# Exploring nanobody variants against an Smr domain-containing protein

The target is an Smr domain-containing protein from Candidatus Magasanikbacteria.

Target sequence, possibly a single domain of the protein: MNEALFLSLSHSNKIPTIDLHGSSGIVEALEKMEKELFSFSKRKDNFVKVIYGIGEGVLKERVVESVKNHPLIKSYHIGEDGFCIVEL

Starting nanobody, numbered sequentially along the chain: EVQLVESGGGLVQPGGSLRLSCAASGFFLLLFFISWVRQAPGKGLEWIGRIHSAVPIQYNPSLKSLVTISRDNSKNTLYLQMNSLRAEDTATYYCAREIVYKGPGWYSEMAYWGQGTTVTVSS

The two are predicted to dock like this:
Amino acid sequence: MNEALFLSLSHSNKIPTIDLHGSSGIVEALEKMEKELFSFSKRKDNFVKVIYGIGEGVLKERVVESVKNHPLIKSYHIGEDGFCIVEL
Amino acid sequence: EVQLVESGGGLVQPGGSLRLSCAASGFFLLLFFISWVRQAPGKGLEWIGRIHSAVPIQYNPSLKSLVTISRDNSKNTLYLQMNSLRAEDTATYYCAREIVYKGPGWYSEMAYWGQGTTVTVSS
Repeated sequence: MNEALFLSLSHSNKIPTIDLHGSSGIVEALEKMEKELFSFSKRKDNFVKVIYGIGEGVLKERVVESVKNHPLIKSYHIGEDGFCIVEL
Repeated sequence: EVQLVESGGGLVQPGGSLRLSCAASGFFLLLFFISWVRQAPGKGLEWIGRIHSAVPIQYNPSLKSLVTISRDNSKNTLYLQMNSLRAEDTATYYCAREIVYKGPGWYSEMAYWGQGTTVTVSS
């Protein structure tokens, strides 16, 4: 995913969002992510914002690890403000 | 460090049942394709099936009626339930983490293996 497309999508209010920050535990957050990615992959939406929060927390690290190898994700770009954008 | 440890193997009589476990450390099982694979003495590897949270569980069609794969995310552990066991099911059973390479000809390979657990089906 190129930088220009990423910046455009980051400021869009038209793409669906998976909000993982504030989850009660990391396993619960990752389960939520997987379920919602599958659900969105069945729709016409091509792009999804995944929010894990600001910082270098374990949740960010595991989400990034997953999106790099995920069977439903065609491309991705990691944001600096606690989120990434993924193409399904 | 990525590790997979199989357990639950042993001696079982024909017609019996057995549940194997694959405990993972260093990563969360729910994020990856994990496969069960077996190798009978003197034979090649036989793929049993694989699991990933984002897709339906996939099974080898020839084994589908004999096995069930499940996962307990709270224990980071994968299971293989085997029923109606026969002598031909005698093998070492492995779990393996797959890596998916995305590109023009995307593919997957089994990159991290456990040491295996041995199942012997005998009277």

All structures and binding outcomes here were predicted in silico, not measured.

## A54Y

A54Y, in the nanobody's CDR2, was predicted to be harmless, performing about as well as the starting design. The small alanine had rested against target L72, whereas the larger tyrosine reached target E34, K35 and F38. Binder L30 also picked up target E34 and binder P56 met target F38, but binder W106 lost target P71. These gains and losses may have cancelled out. The starting design remained the current lead.

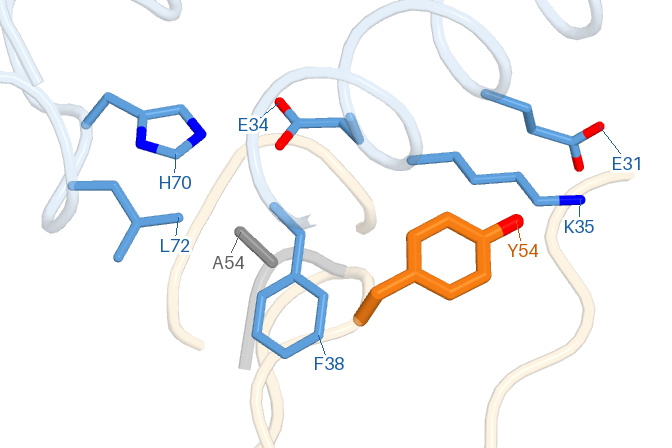
A54Y is shown near target E34, K35, F38 and L72, with the old side chain in gray, the new one in orange and target residues in blue. Each close-up shows one of several predicted models, with close polar atoms joined by dashes; the discussion ignores those that don't recur across predictions.

## W106Y

The CDR3 change W106Y made little difference to predicted binding and was not kept. Tryptophan had leaned on target P71, while the smaller tyrosine found no lasting partner. Nearby, binder K102 gained contact with target K68 and lost its hydrogen bond to the backbone of target V67. Aromatic rings often stack well on proline, but this pairing appeared dispensable.

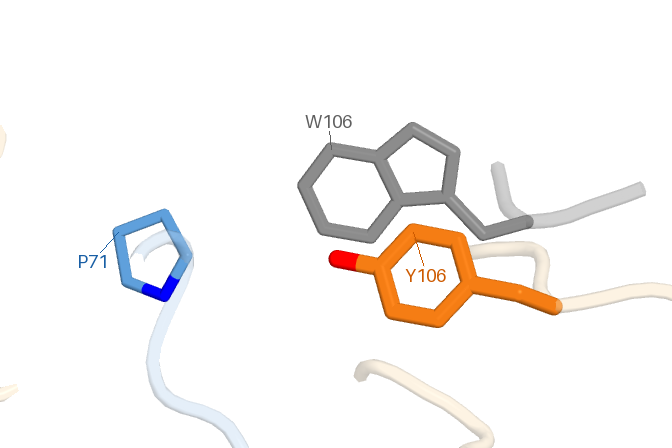
W106Y is shown beside target P71.

## F28M/K102F

Combining F28M in CDR1 with K102F in CDR3 gave a far poorer predicted binder. F28 had nestled among target I26, V27, L30 and R62, and K102 had hydrogen-bonded to the target backbone at V67, H70 and I73. The variant could not be placed reliably, so its contacts were unknown. A phenylalanine side chain cannot donate lysine's hydrogen bonds, and methionine lacks a broad, rigid ring. Either loss could have mattered.

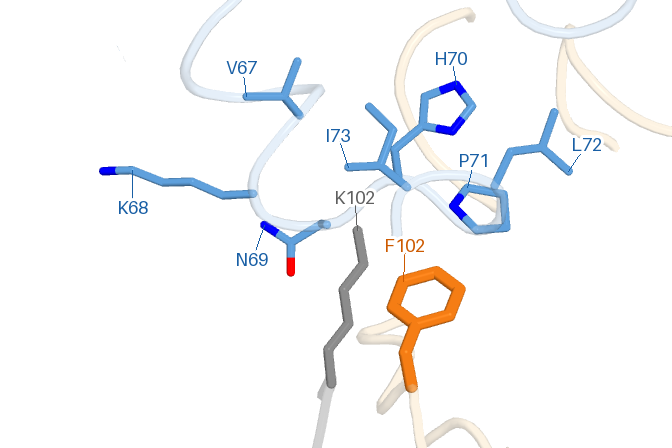
K102F is overlaid on the earlier design's pose, near target V67, H70 and I73.

## F32V/H52L

F32V/H52L underperformed badly in silico. In the current lead, F32 of CDR1 lay against target E65, and H52 of CDR2 met target H70 and P71. No dependable binding arrangement emerged for the variant. Both changes exchanged a flat ring for a branched aliphatic side chain, which may have spoiled the fit, though their effects could not be separated.

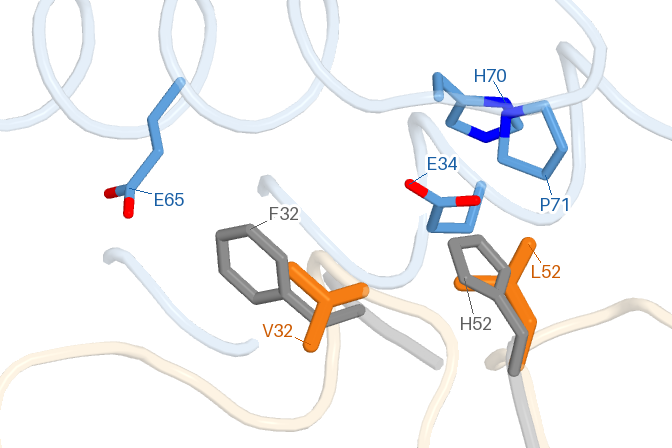
F32V and H52L appear with target E34, E65, H70 and P71.

## L31F

On its own, L31F in CDR1 was predicted to be very harmful. The leucine had fitted between target L30, E34, R62 and S66, all in helices, and with phenylalanine the complex became uncertain. Since both side chains are hydrophobic, size or shape was the likely problem: the space may not accommodate a larger, rigid ring.

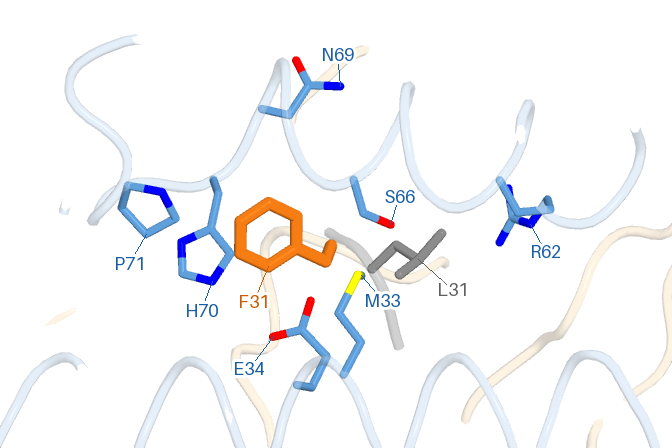
L31F is drawn among target M33, E34, R62 and S66.

## F28Q/F33V

The CDR1 variant F28Q/F33V was a much poorer predicted binder than the current lead. F28 had covered the largely nonpolar patch around target I26, V27 and L30, while F33 had touched target P71. The prediction offered no trustworthy placement afterward. Polar glutamine plausibly suited the patch poorly, and valine may have fallen short of the proline, but neither change was tested alone.

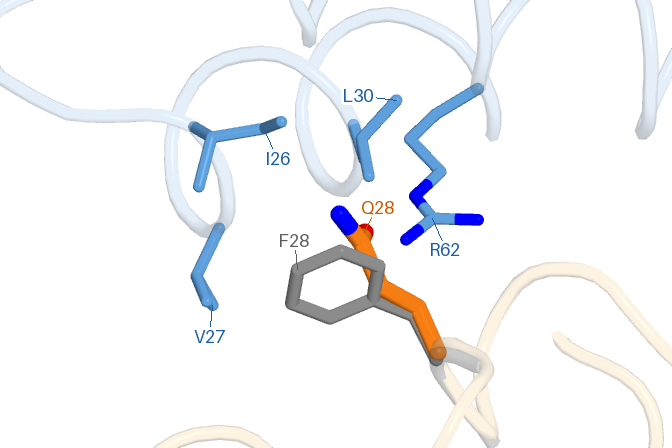
F28Q is superimposed on the earlier design's pose beside target I26, V27, L30 and R62.

## F32K

F32K in CDR1 underperformed by a wide margin in silico. Because the phenylalanine sat against negatively charged target E65, lysine might have been expected to form a salt bridge. Instead, the nanobody had no well-defined position on the target. The ring's flat surface may have been worth more than an opposite charge on a flexible side chain.

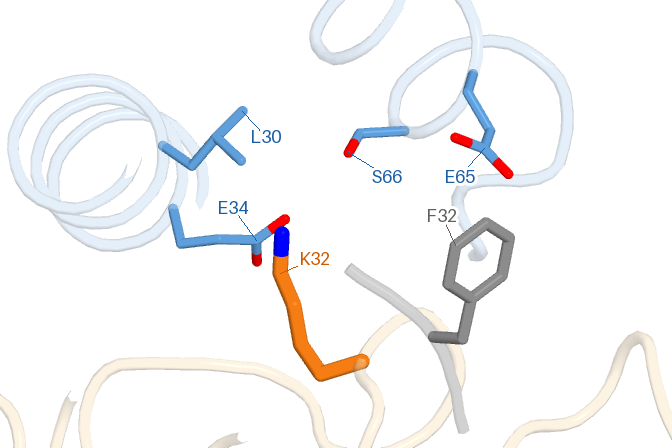
F32K is shown with target L30, E34, E65 and S66.

## F28N/H52Y

Together, F28N in CDR1 and H52Y in CDR2 were predicted to be strongly harmful. Asparagine put a short polar group where a ring had covered target I26, V27 and L30, and tyrosine enlarged the residue next to target H70 and P71. The new contacts could not be established. Lost hydrophobic burial, crowding or both could account for the drop.

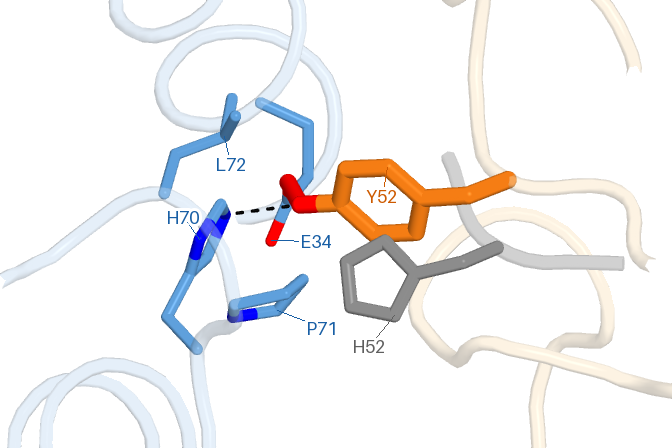
H52Y appears alongside target E34, H70, P71 and L72.

## S53K/V100N

Pairing S53K in CDR2 with V100N in CDR3 produced a far poorer predicted binder. S53 had sat against target E34, while V100 only grazed target N69. Lysine might have paired with the glutamate, and asparagine with the target's amide, yet no convincing complex formed. Possibly lysine was too long for its site, or position 100 needed a nonpolar side chain.

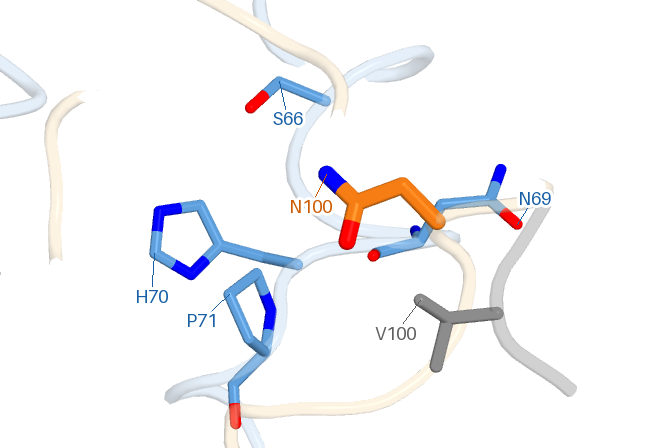
V100N is laid onto the earlier design's pose near target S66, N69, H70 and P71.

## L31F/V100I

L31F/V100I, spanning CDR1 and CDR3, underperformed in silico, leaving the starting design as the current lead. The variant again replaced the leucine lodged between target L30, E34, R62 and S66, and its placement was again uncertain. The setback was smaller than with L31F alone, however. That hinted at some benefit from isoleucine at position 100, near target N69.

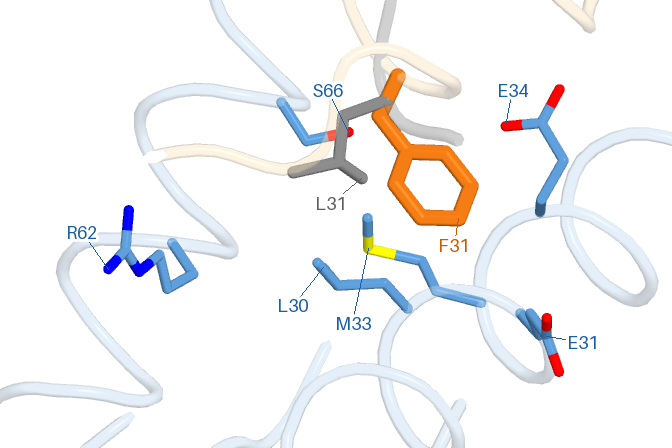
L31F is pictured with target L30, E34, R62 and S66.

## F32Y/W106I

F32Y in CDR1 with W106I in CDR3 outperformed the starting design in silico and became the current lead. Tyrosine kept a ring against target E65, added a hydrogen bond to it and reached target N69. Isoleucine at 106 touched target K74 in place of P71.

Elsewhere, binder V55 and P56 gained target L72 and F38, respectively, while binder F28 lost target I26, L31 lost target E34 and A54 lost target L72. The new hydrogen bond was an appealing explanation, since tyrosine's hydroxyl is a good donor to glutamate, but the improvement belonged to the pair.

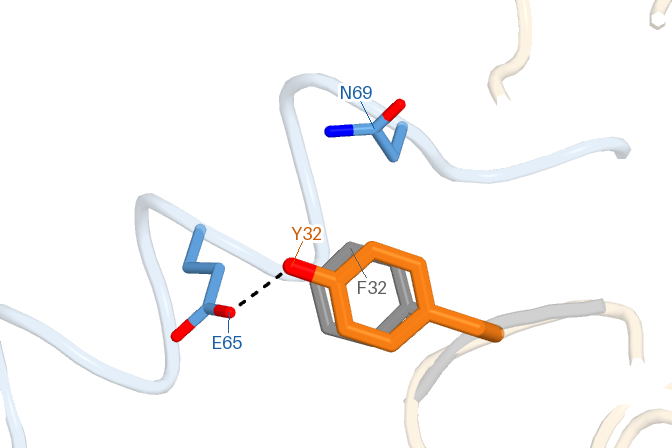
F32Y is shown next to target E65 and N69.

## V100I/I106W

The CDR3 changes V100I/I106W were predicted to be helpful, and both were carried forward. Valine had contacted target N69; isoleucine also reached target H70 and P71, and its backbone hydrogen-bonded to N69. The restored tryptophan traded target K74 for P71, while binder Y32 lost touch with target N69.

The slightly larger side chain at 100 may have filled space beside the target loop, consistent with the hint from L31F/V100I, although tryptophan could also have contributed. The current lead now differed from the start by F32Y/V100I.

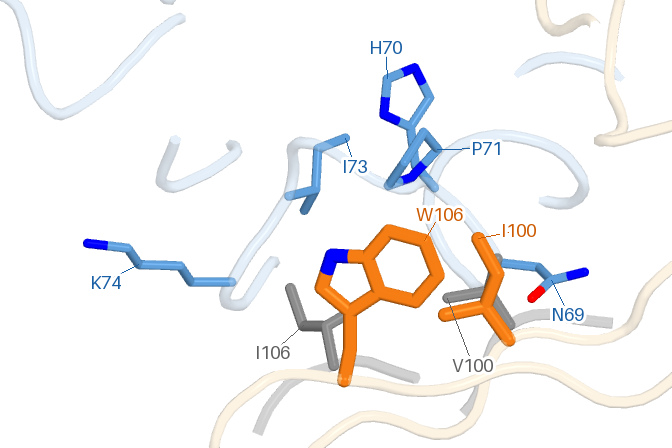
V100I and I106W are drawn with target N69, H70, P71 and K74.

## L30V/Y32K

Against the current lead, the CDR1 variant L30V/Y32K was a much poorer predicted binder. Binder L30 had met the target's own L30, and binder Y32 had hydrogen-bonded to target E65. The variant's docking was too uncertain to interpret. The result echoed F32K, again suggesting that lysine could not stand in for a ring, though the shorter valine may have added to the damage.

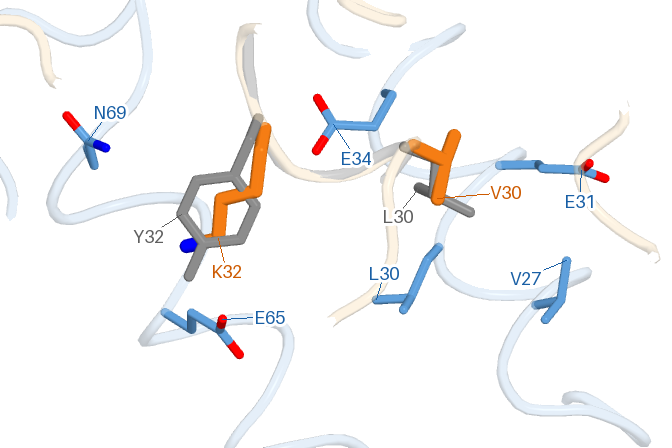
L30V and Y32K are overlaid on the earlier design's pose, with target V27, L30, E65 and N69.

## I99E

I99E in CDR3 made a better predicted binder and joined F32Y/V100I in the current lead. Both isoleucine and glutamate merely brushed target N69, so direct contacts did not explain the gain. Binder Y32 regained target N69, however, and binder W106 extended to target I73 and K74. Glutamate may have acted indirectly, perhaps by altering how CDR3 sat against the target.

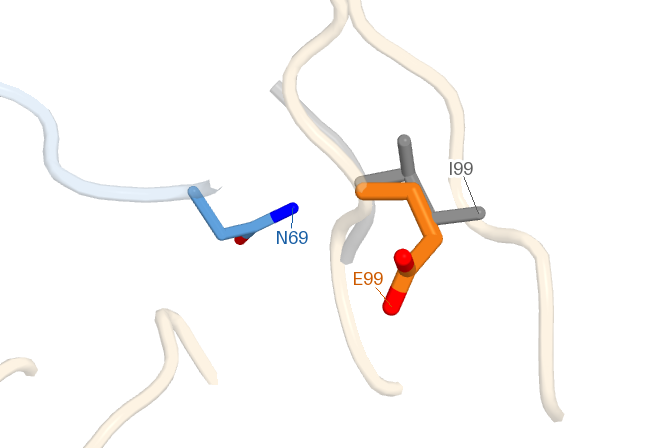
I99E is shown near target N69.

## S53Y/A54V

In CDR2, S53Y/A54V was predicted to be very harmful. Serine had contacted only target E34, whereas tyrosine spread across E31, E34 and K35. Valine pressed against target E34, F38, H70 and L72, which alanine had only skimmed, and binder P56 lost target F38.

These contacts did not readily explain so large a drop, and they showed that touching more of the target need not help. Since A54Y had been tolerated in the starting design, bulk at 53 was the likelier culprit, though it was never tested alone.

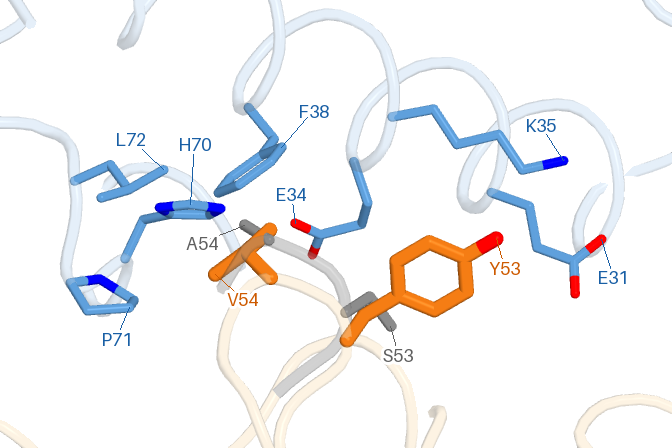
S53Y and A54V appear among target E31, E34, K35, F38, H70 and L72.

## L31F/F33A

The CDR1 pair L31F/F33A heavily underperformed the current lead in silico. L31 had been seated against target L30, R62 and S66, and F33 against target P71. No reliable complex was predicted after the swap. L31F had already done badly alone, so the result said little about the cost of removing the ring at 33.

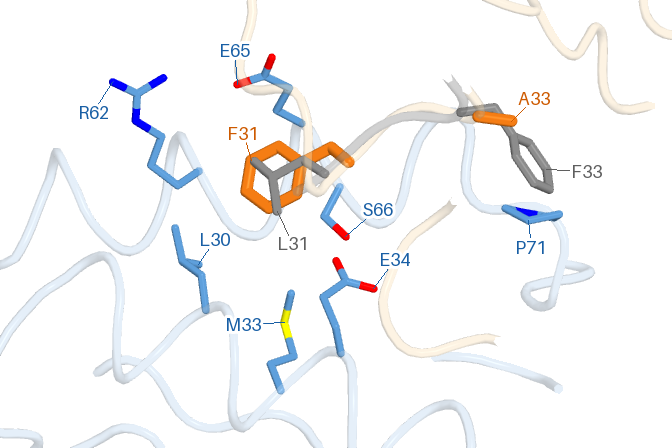
L31F and F33A are shown with target L30, R62, S66 and P71.

## V55D

The single CDR2 change V55D yielded a far poorer predicted binder. Valine had made a hydrophobic contact with target L72, and with aspartate the binding geometry was unresolved. Holding a charged carboxylate against leucine would mean shedding water without gaining a polar partner, a plausible reason for the loss.

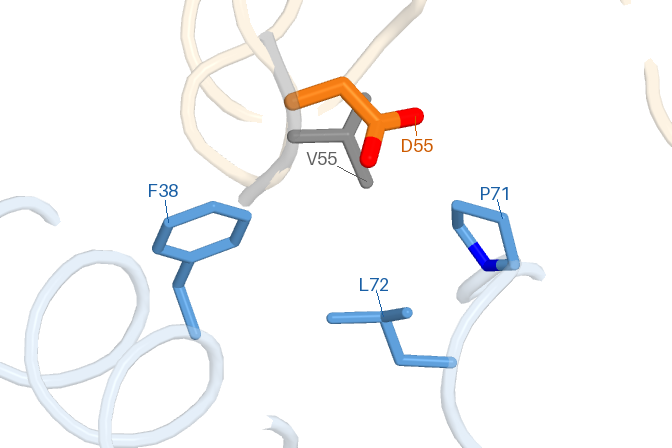
V55D is pictured near target F38, P71 and L72.

## L31I

L31I in CDR1 was predicted to be harmless but no improvement, so the current lead stood. Isoleucine retained target L30 and S66 and exchanged R62 for E65, while binder L30 gained target E31. Set beside L31F, this suggested that the site accepted different branching as long as the side chain stayed about leucine's size.

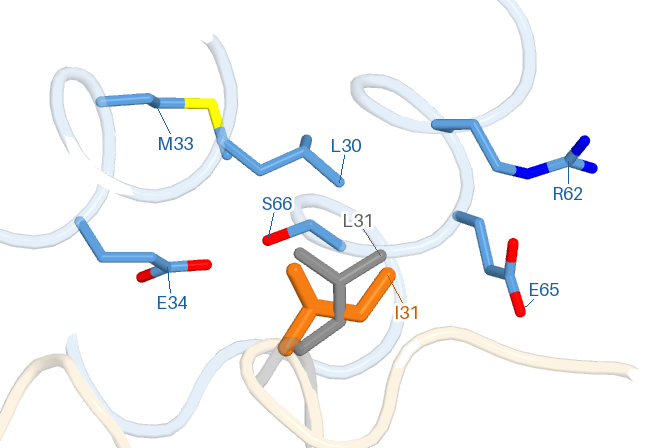
L31I is drawn among target L30, R62, E65 and S66.

## The overall best design: F32Y/I99E/V100I

The best design carried F32Y/I99E/V100I, with tryptophan back at 106. It was a far better predicted binder than the start, and its interface was modelled with moderate confidence.

Final sequence: EVQLVESGGGLVQPGGSLRLSCAASGFFLLLYFISWVRQAPGKGLEWIGRIHSAVPIQYNPSLKSLVTISRDNSKNTLYLQMNSLRAEDTATYYCAREEIYKGPGWYSEMAYWGQGTTVTVSS

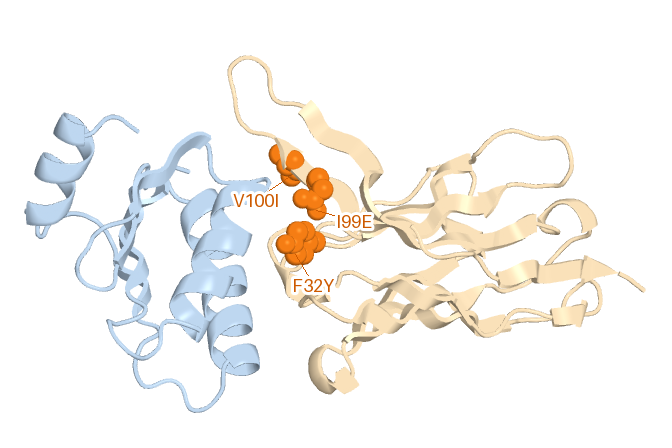
The whole final complex is shown with the target in pale blue, the binder in pale orange and side chains that differ from the start as orange spheres.

## What this target wants from a binder

Against the target's helices, the predictions favored a largely hydrophobic CDR1. Binder F28 covered target I26, V27, L30 and R62, with binder L30 alongside, and position 31 suited leucine or isoleucine. At 32 they favored an aromatic ring, with tyrosine hydrogen-bonding to target E65 in the best design.

Around the target loop from H70 to I73, the favored design placed the rings of binder F33, H52 and W106 against target P71, joined by isoleucine at 100. Nonpolar V55 met target L72, and K102 donated hydrogen bonds to the target backbone. Glutamate was preferred to isoleucine at the peripheral position 99, and 106 tolerated some variation. Binder P56 against target F38 and framework N73, hydrogen-bonded to target E31, completed the interface but were never varied.

The predictions argued most directly against phenylalanine at binder position 31, lysine at 32 and aspartate at 55. They also favored keeping binder F28, L30, F33, H52, K102 and the small S53, although that evidence came only from paired changes. Overall, they rewarded side chains that fitted their sites more reliably than extra bulk or a positive charge placed beside a target glutamate.